User: The target is ribonuclease VapC from Acidobacteriota.

Target sequence: MSVLEPEAPDFLDTNILVYAWDSGSPAKQRVARELLTRAIAGEMMISAQVLGEFTATLLHKLRPQVAAQEVKLLLGVLEPIRRVATDAATVRRALDAHLEYGLHFYDGMIVAAAELGGCRRIFSEDLNAGQSYFGVTVENPFRA

Starting minibinder: QFNKRLEDIAKEYGGKDNKDLKKIKKMLKDIFEDSEPDLDKKKIEKAQERLFKAIKKILKELKQ

Here is the predicted structure of the unmutated complex.
Amino acid sequence: MSVLEPEAPDFLDTNILVYAWDSGSPAKQRVARELLTRAIAGEMMISAQVLGEFTATLLHKLRPQVAAQEVKLLLGVLEPIRRVATDAATVRRALDAHLEYGLHFYDGMIVAAAELGGCRRIFSEDLNAGQSYFGVTVENPFRA
Amino acid sequence: QFNKRLEDIAKEYGGKDNKDLKKIKKMLKDIFEDSEPDLDKKKIEKAQERLFKAIKKILKELKQ
């Protein structure tokens, strides 16, 4: 009854999305696909930065490269995931994160987006698991 | 049936043998099968419904 509305959403970092398509790490892929299904169901948020980083990875880092038309299909799979709309205020908040916590700017942008979206938690392998930034806690879903 | 709904939309927007649709169907089948052991059926169904709307939009755009 109150599964989705009363609870704050979670934020999904780029590296989790990449693992959903990475057959080289089957155990992580399975975890990432479970999280992806929950995100599609409306439990999680992402930002344009996450989508851009995911897209760039598929277009430029994978061998063979994924054609842009196929990447558009993949972005369509991600379309139902809730979005945080970021702007210049988000950039200023990322600088606050840098000043207070020492985060690299683009890590600060992830934190700022998650805060703006009202998220309680960021799922990420790269950010410091267990740390809290502006009340948003980082969790690495791959650690037991 | 999610796959049947995809087939119905494909008839409207691009035809039955659309290569892009086949890729999407395989991709979604794999994702939902990997999720089934750990997620309840209602959550998977909610994800499928939300995705159905998004795929309709994609197929509409591919039709030009």

All structures and binding effects here are computed from modelled interfaces, not measured.

For the first step, is there any binding penalty from I31F+F32L?

Expert: Yes, a predicted penalty. F31 keeps I31's contacts with target R33 and L36 but loses W21, while L32 gives up F32's packing against target T37. The starting design remains the current lead.

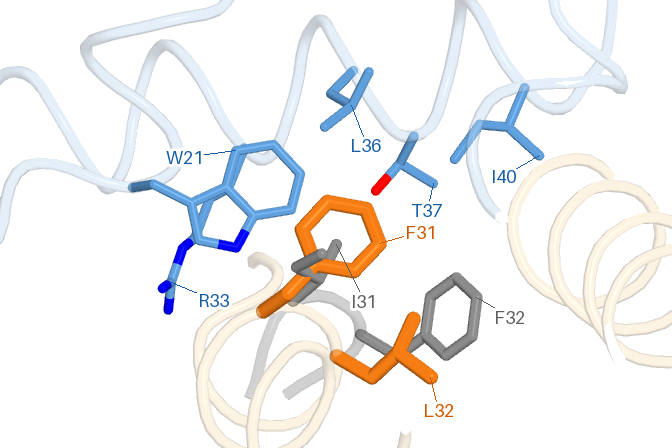
I31F+F32L near target W21, R33, L36 and T37, with old side chains gray, new ones orange and target residues blue. Throughout, dashed lines are the polar contacts of just the one model drawn; the text counts only contacts that most of the models share.

User: Does I58Y+L62T make a better or a worse binder?

Expert: Neither; predicted binding stays comparable. Y58 trades packing on target G76 for a graze of L73, and T62 loses an already faint contact. These positions seem peripheral, and the current lead stands.

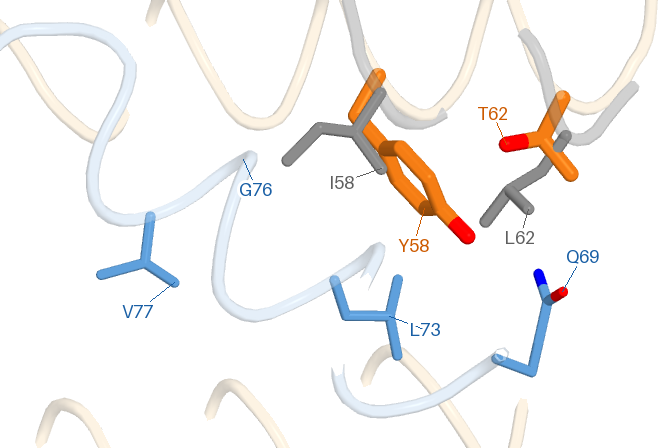
I58Y+L62T with target Q69, L73 and G76.

User: Does I44L+L51R lose or gain affinity?

Expert: It loses a great deal of predicted affinity, and no reliable binding arrangement emerges. Binder I44 only brushes the target, but L51 rests on target V77 and P80. A charged arginine plausibly suits that nonpolar patch poorly.

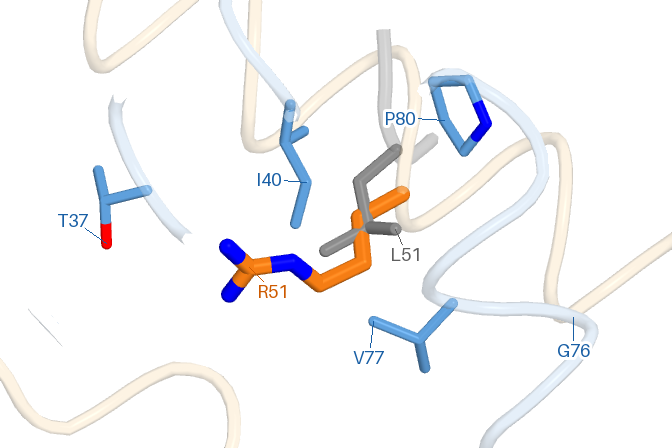
L51R with target I40, V77 and P80.

User: Would M27Y+I31N bind less well than the current lead?

Expert: Yes, far less well in the prediction, which cannot place the binder with confidence. In the lead, M27 touches target L74, and I31 touches W21, R33 and L36. Both mutations bring polar groups to a largely greasy surface, and either could be responsible.

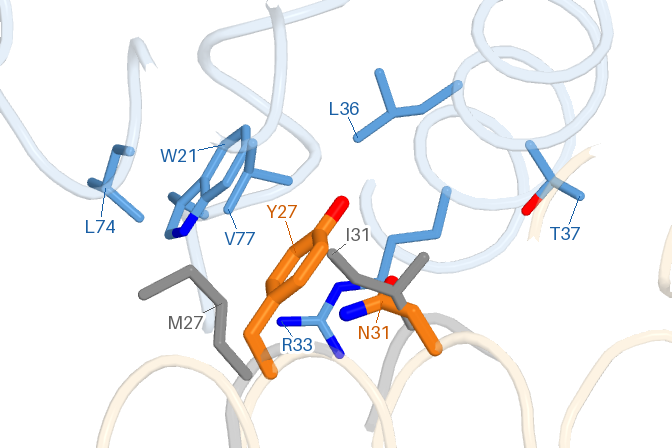
M27Y+I31N with target W21, R33, L36 and L74.

User: Estimate whether D34Q+D38F improves, impairs or maintains binding.

Expert: It likely maintains binding. Q34 forfeits the salt bridge to target R33, while F38 removes a negative charge beside target E34 and still packs there. The effects may cancel, or both may be minor. Neither mutation is kept.

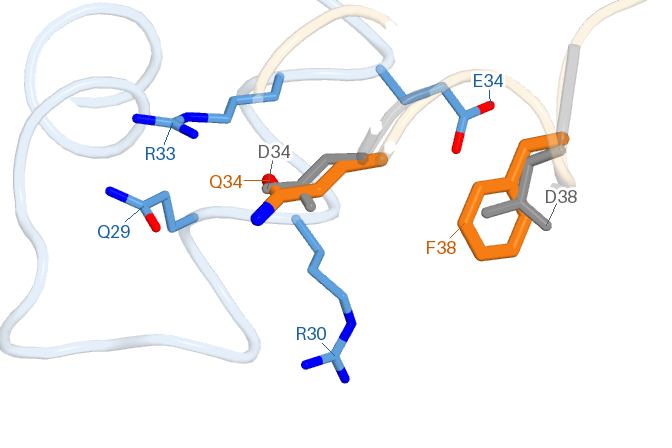
D34Q+D38F with target R30, R33 and E34.

User: True or false: with L39G+A54F, the binder no longer binds as well as the current lead.

Expert: True, it is predicted to bind less well. Glycine removes the side chain that lies against target E34, T37 and R38. The bulkier F54 reaches only target E79 and P80, as alanine does, so it apparently offers little compensation.

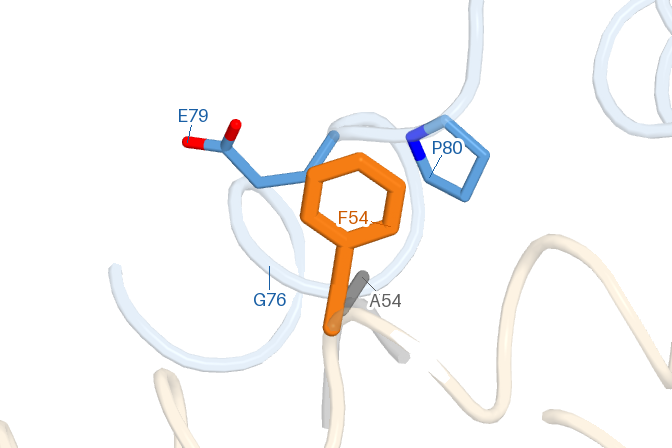
A54F with target G76, E79 and P80.

User: Any binding penalty from I24S+R50K?

Expert: Yes, a large predicted one, with no convincing docking. Serine removes I24's hydrophobic cover for target L73. Binder R50 hydrogen-bonds to the backbone of target I40 and P80, which lysine's single amino group may struggle to reproduce. Their shares of the loss cannot be separated.

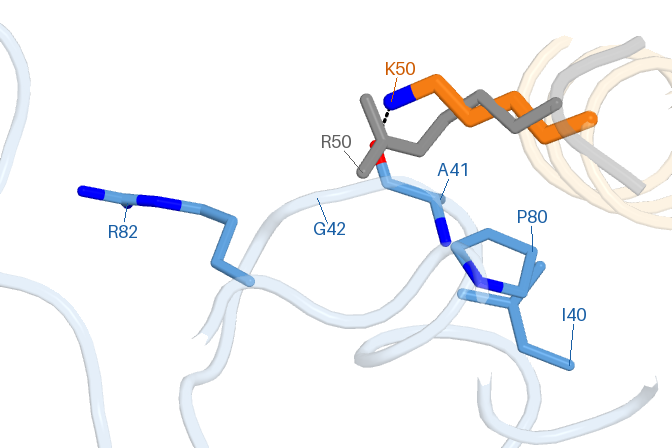
R50K with target I40, A41 and P80.

User: Is the binder better or worse with K23R+M27F?

Expert: Better, by prediction, and this becomes the current lead. R23 keeps the salt bridge to target E70 and adds packing on W21. Where methionine meets only target L74, F27 also reaches A20, W21, R33 and L36, although binder I31 loses W21 and L36. The ring seems to fill a hydrophobic hollow, but neither mutation is tested alone.

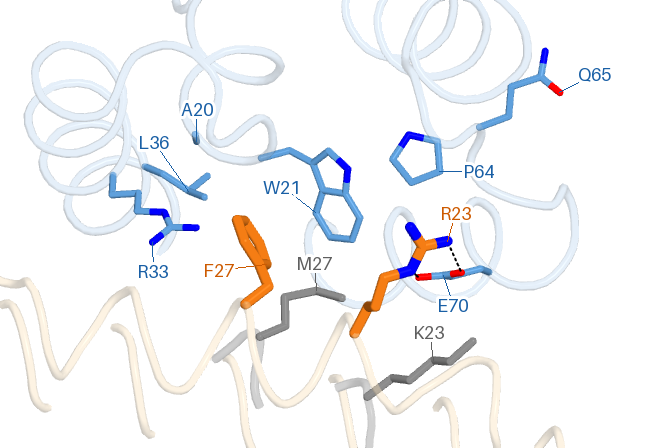
K23R+M27F with target A20, W21, R33, L36 and E70.

User: Does I24A+K46H lose or gain affinity against that lead?

Expert: Predicted affinity drops sharply. A24 still meets target E70, L73 and L74, even adding a backbone hydrogen bond to E70, and H46 loses lysine's contact with target A41. Alanine may fill the space too thinly, but the contacts don't fully explain so large a fall.

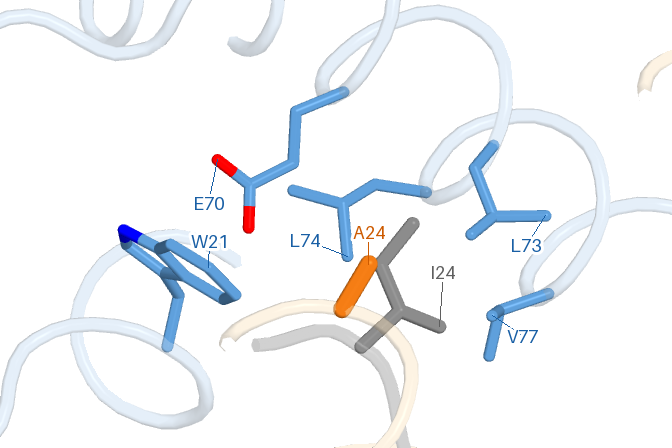
I24A with target E70, L73 and L74.

User: Would D20G+F27P bind less well?

Expert: Yes, it is expected to bind much less well. P27 retains only target W21 from the ring's broad footprint, and G20 loses the packing on target Q69 and E70. Proline and glycine also tend to destabilize helices, and both sit in the binder's second helix.

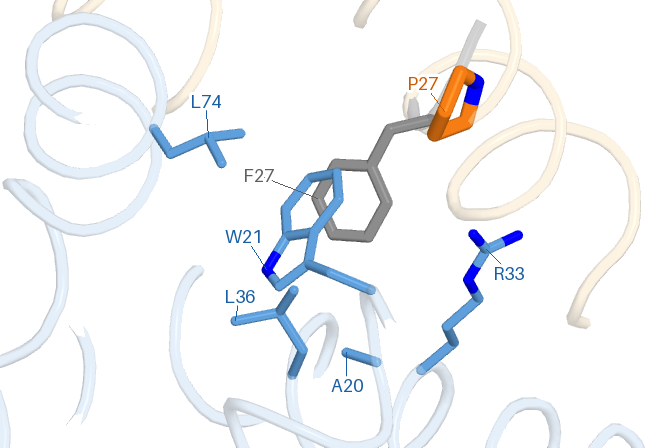
F27P with target A20, W21, R33, L36 and L74.

User: Does D20T+K46M improve, impair or maintain binding?

Expert: It likely impairs it. T20 keeps target E70 but loses Q69, and M46 touches target A41 as lysine does. Binder L21, I24 and F27 each lose some packing, so the second helix may sit less snugly.

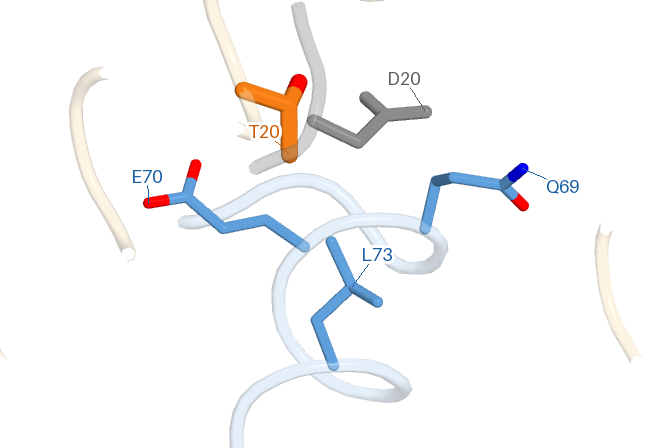
D20T with target Q69, E70 and L73.

User: True or false: R23E+A47M binds less well than the current lead.

Expert: True, with a severe predicted loss and no trustworthy complex. Glutamate replaces the salt-bridge partner of target E70 with a like charge. Binder A47 sits close against target T37, I40 and A41, where methionine may not fit.

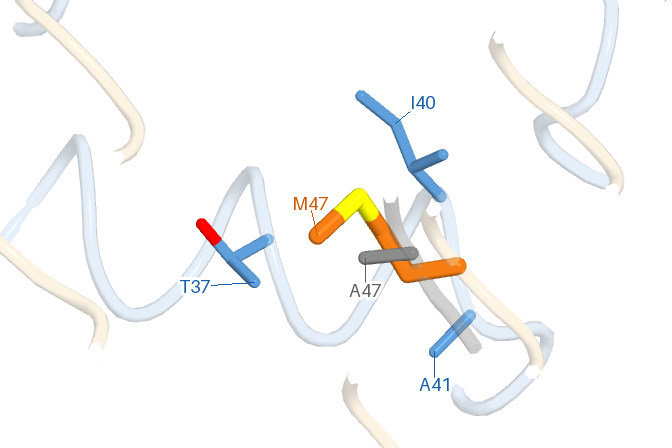
A47M with target T37, I40 and A41.

User: Any binding penalty from K46Y+L51N?

Expert: Yes, the prediction shows one. Y46 loses contact with target A41. N51 hydrogen-bonds to the backbone of target G76 and V77 and touches P80, but gives up leucine's packing on I40 and V77. Together with the L51R step, this suggests a preference for nonpolar contact here.

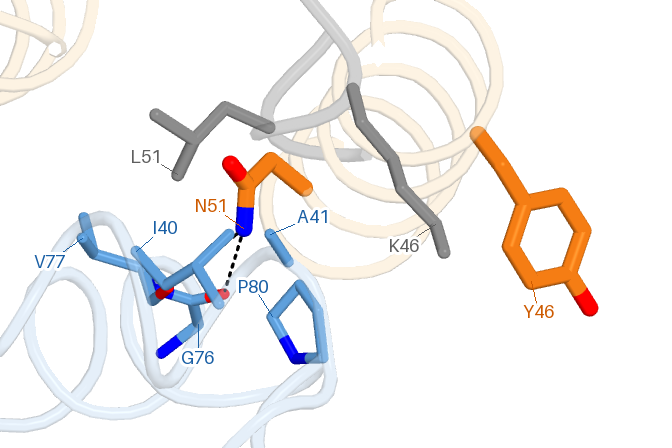
K46Y+L51N with target I40, A41, G76 and V77.

User: Does F27L+I31L give a better or a worse binder?

Expert: A much worse one, as modelled. L27 holds target W21 and L74 but loses A20, R33 and L36. L31 keeps target R33 and picks up L36, evidently without making up the difference. Hydrophobicity alone seems insufficient; the ring's size and shape probably matter.

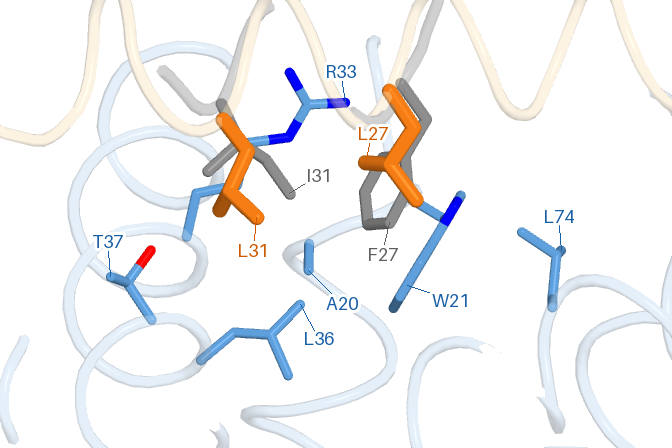
F27L+I31L with target A20, W21, R33, L36 and L74.

User: Does S35N+K46R lose or gain affinity?

Expert: It gains predicted affinity and becomes the current lead. R46 keeps the packing on target A41 and adds a hydrogen bond to its backbone, while binder R50 shifts a backbone bond from A41 to P80. N35 merely skims target R30, where serine has no stable contact. Arginine is the likelier contributor, though the pair is not separated.

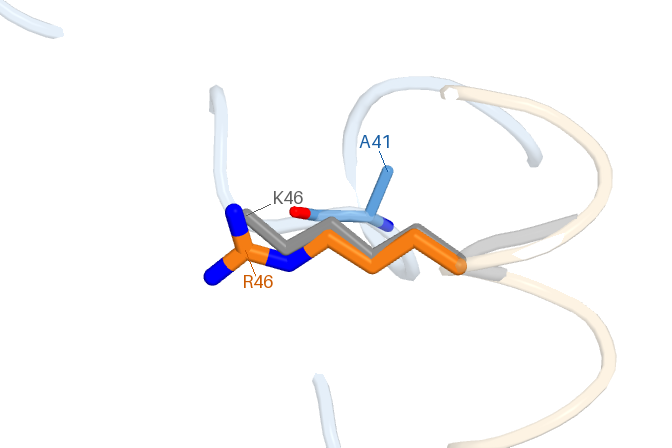
K46R with target A41.

User: Would F32M+E36R bind less well than this lead?

Expert: Yes, weaker binding is predicted. M32 only grazes target T37, where phenylalanine packs. R36 moves from a faint touch on target R30 to packing on E34, without forming a salt bridge. As in the F32L step, losing the ring may be the cost.

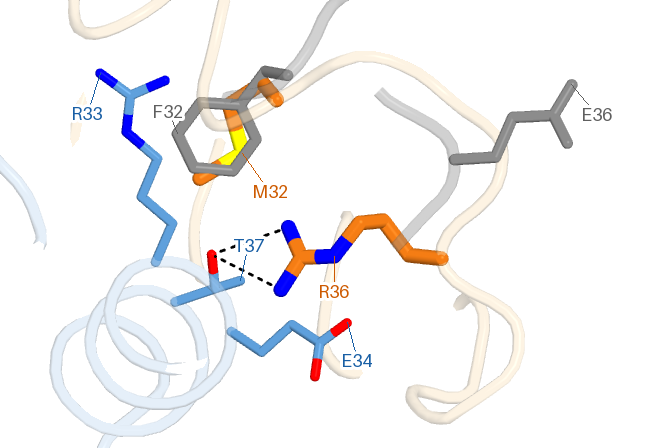
F32M+E36R with target R33, E34 and T37.

User: Which design is best overall, and what does this target want from a binder?

Expert: The best carries K23R+M27F+S35N+K46R. It is predicted to bind far better than the start, with a confidently modelled interface.

Final sequence: QFNKRLEDIAKEYGGKDNKDLKRIKKFLKDIFEDNEPDLDKKKIERAQERLFKAIKKILKELKQ

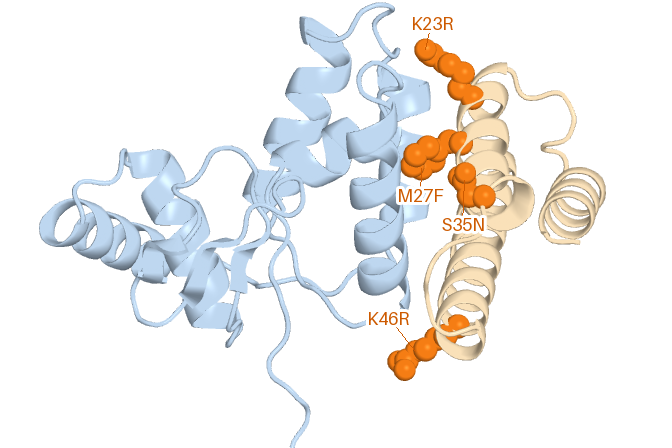
The final complex, with the target pale blue, the binder pale orange and side chains that differ from the start as orange spheres.

Since the mutations come in pairs, preferences at single positions are inferences. On the binder's second helix, the predictions favor a hydrophobic core: F27 in the hollow around target W21, L36 and L74, I24 against L73 and L74, and F32 on T37. Beside it they favor a positive residue at binder position 23 facing target E70, and keeping D20 and I31. In the following loop, L39 covers target T37 and R38.

On the third helix, they favor a small A47 against target I40 and A41, a nonpolar L51 on I40 and V77, and arginines at 46 and 50 that hydrogen-bond to the target backbone at A41, I40 and P80. Binder positions 34, 38, 58 and 62 appear more tolerant.

The predictions argue against shrinking binder residues 24, 27 or 39, putting polar groups in the hydrophobic core, placing proline in the second helix, adding bulk at 47, or setting a negative charge at 23 opposite target E70.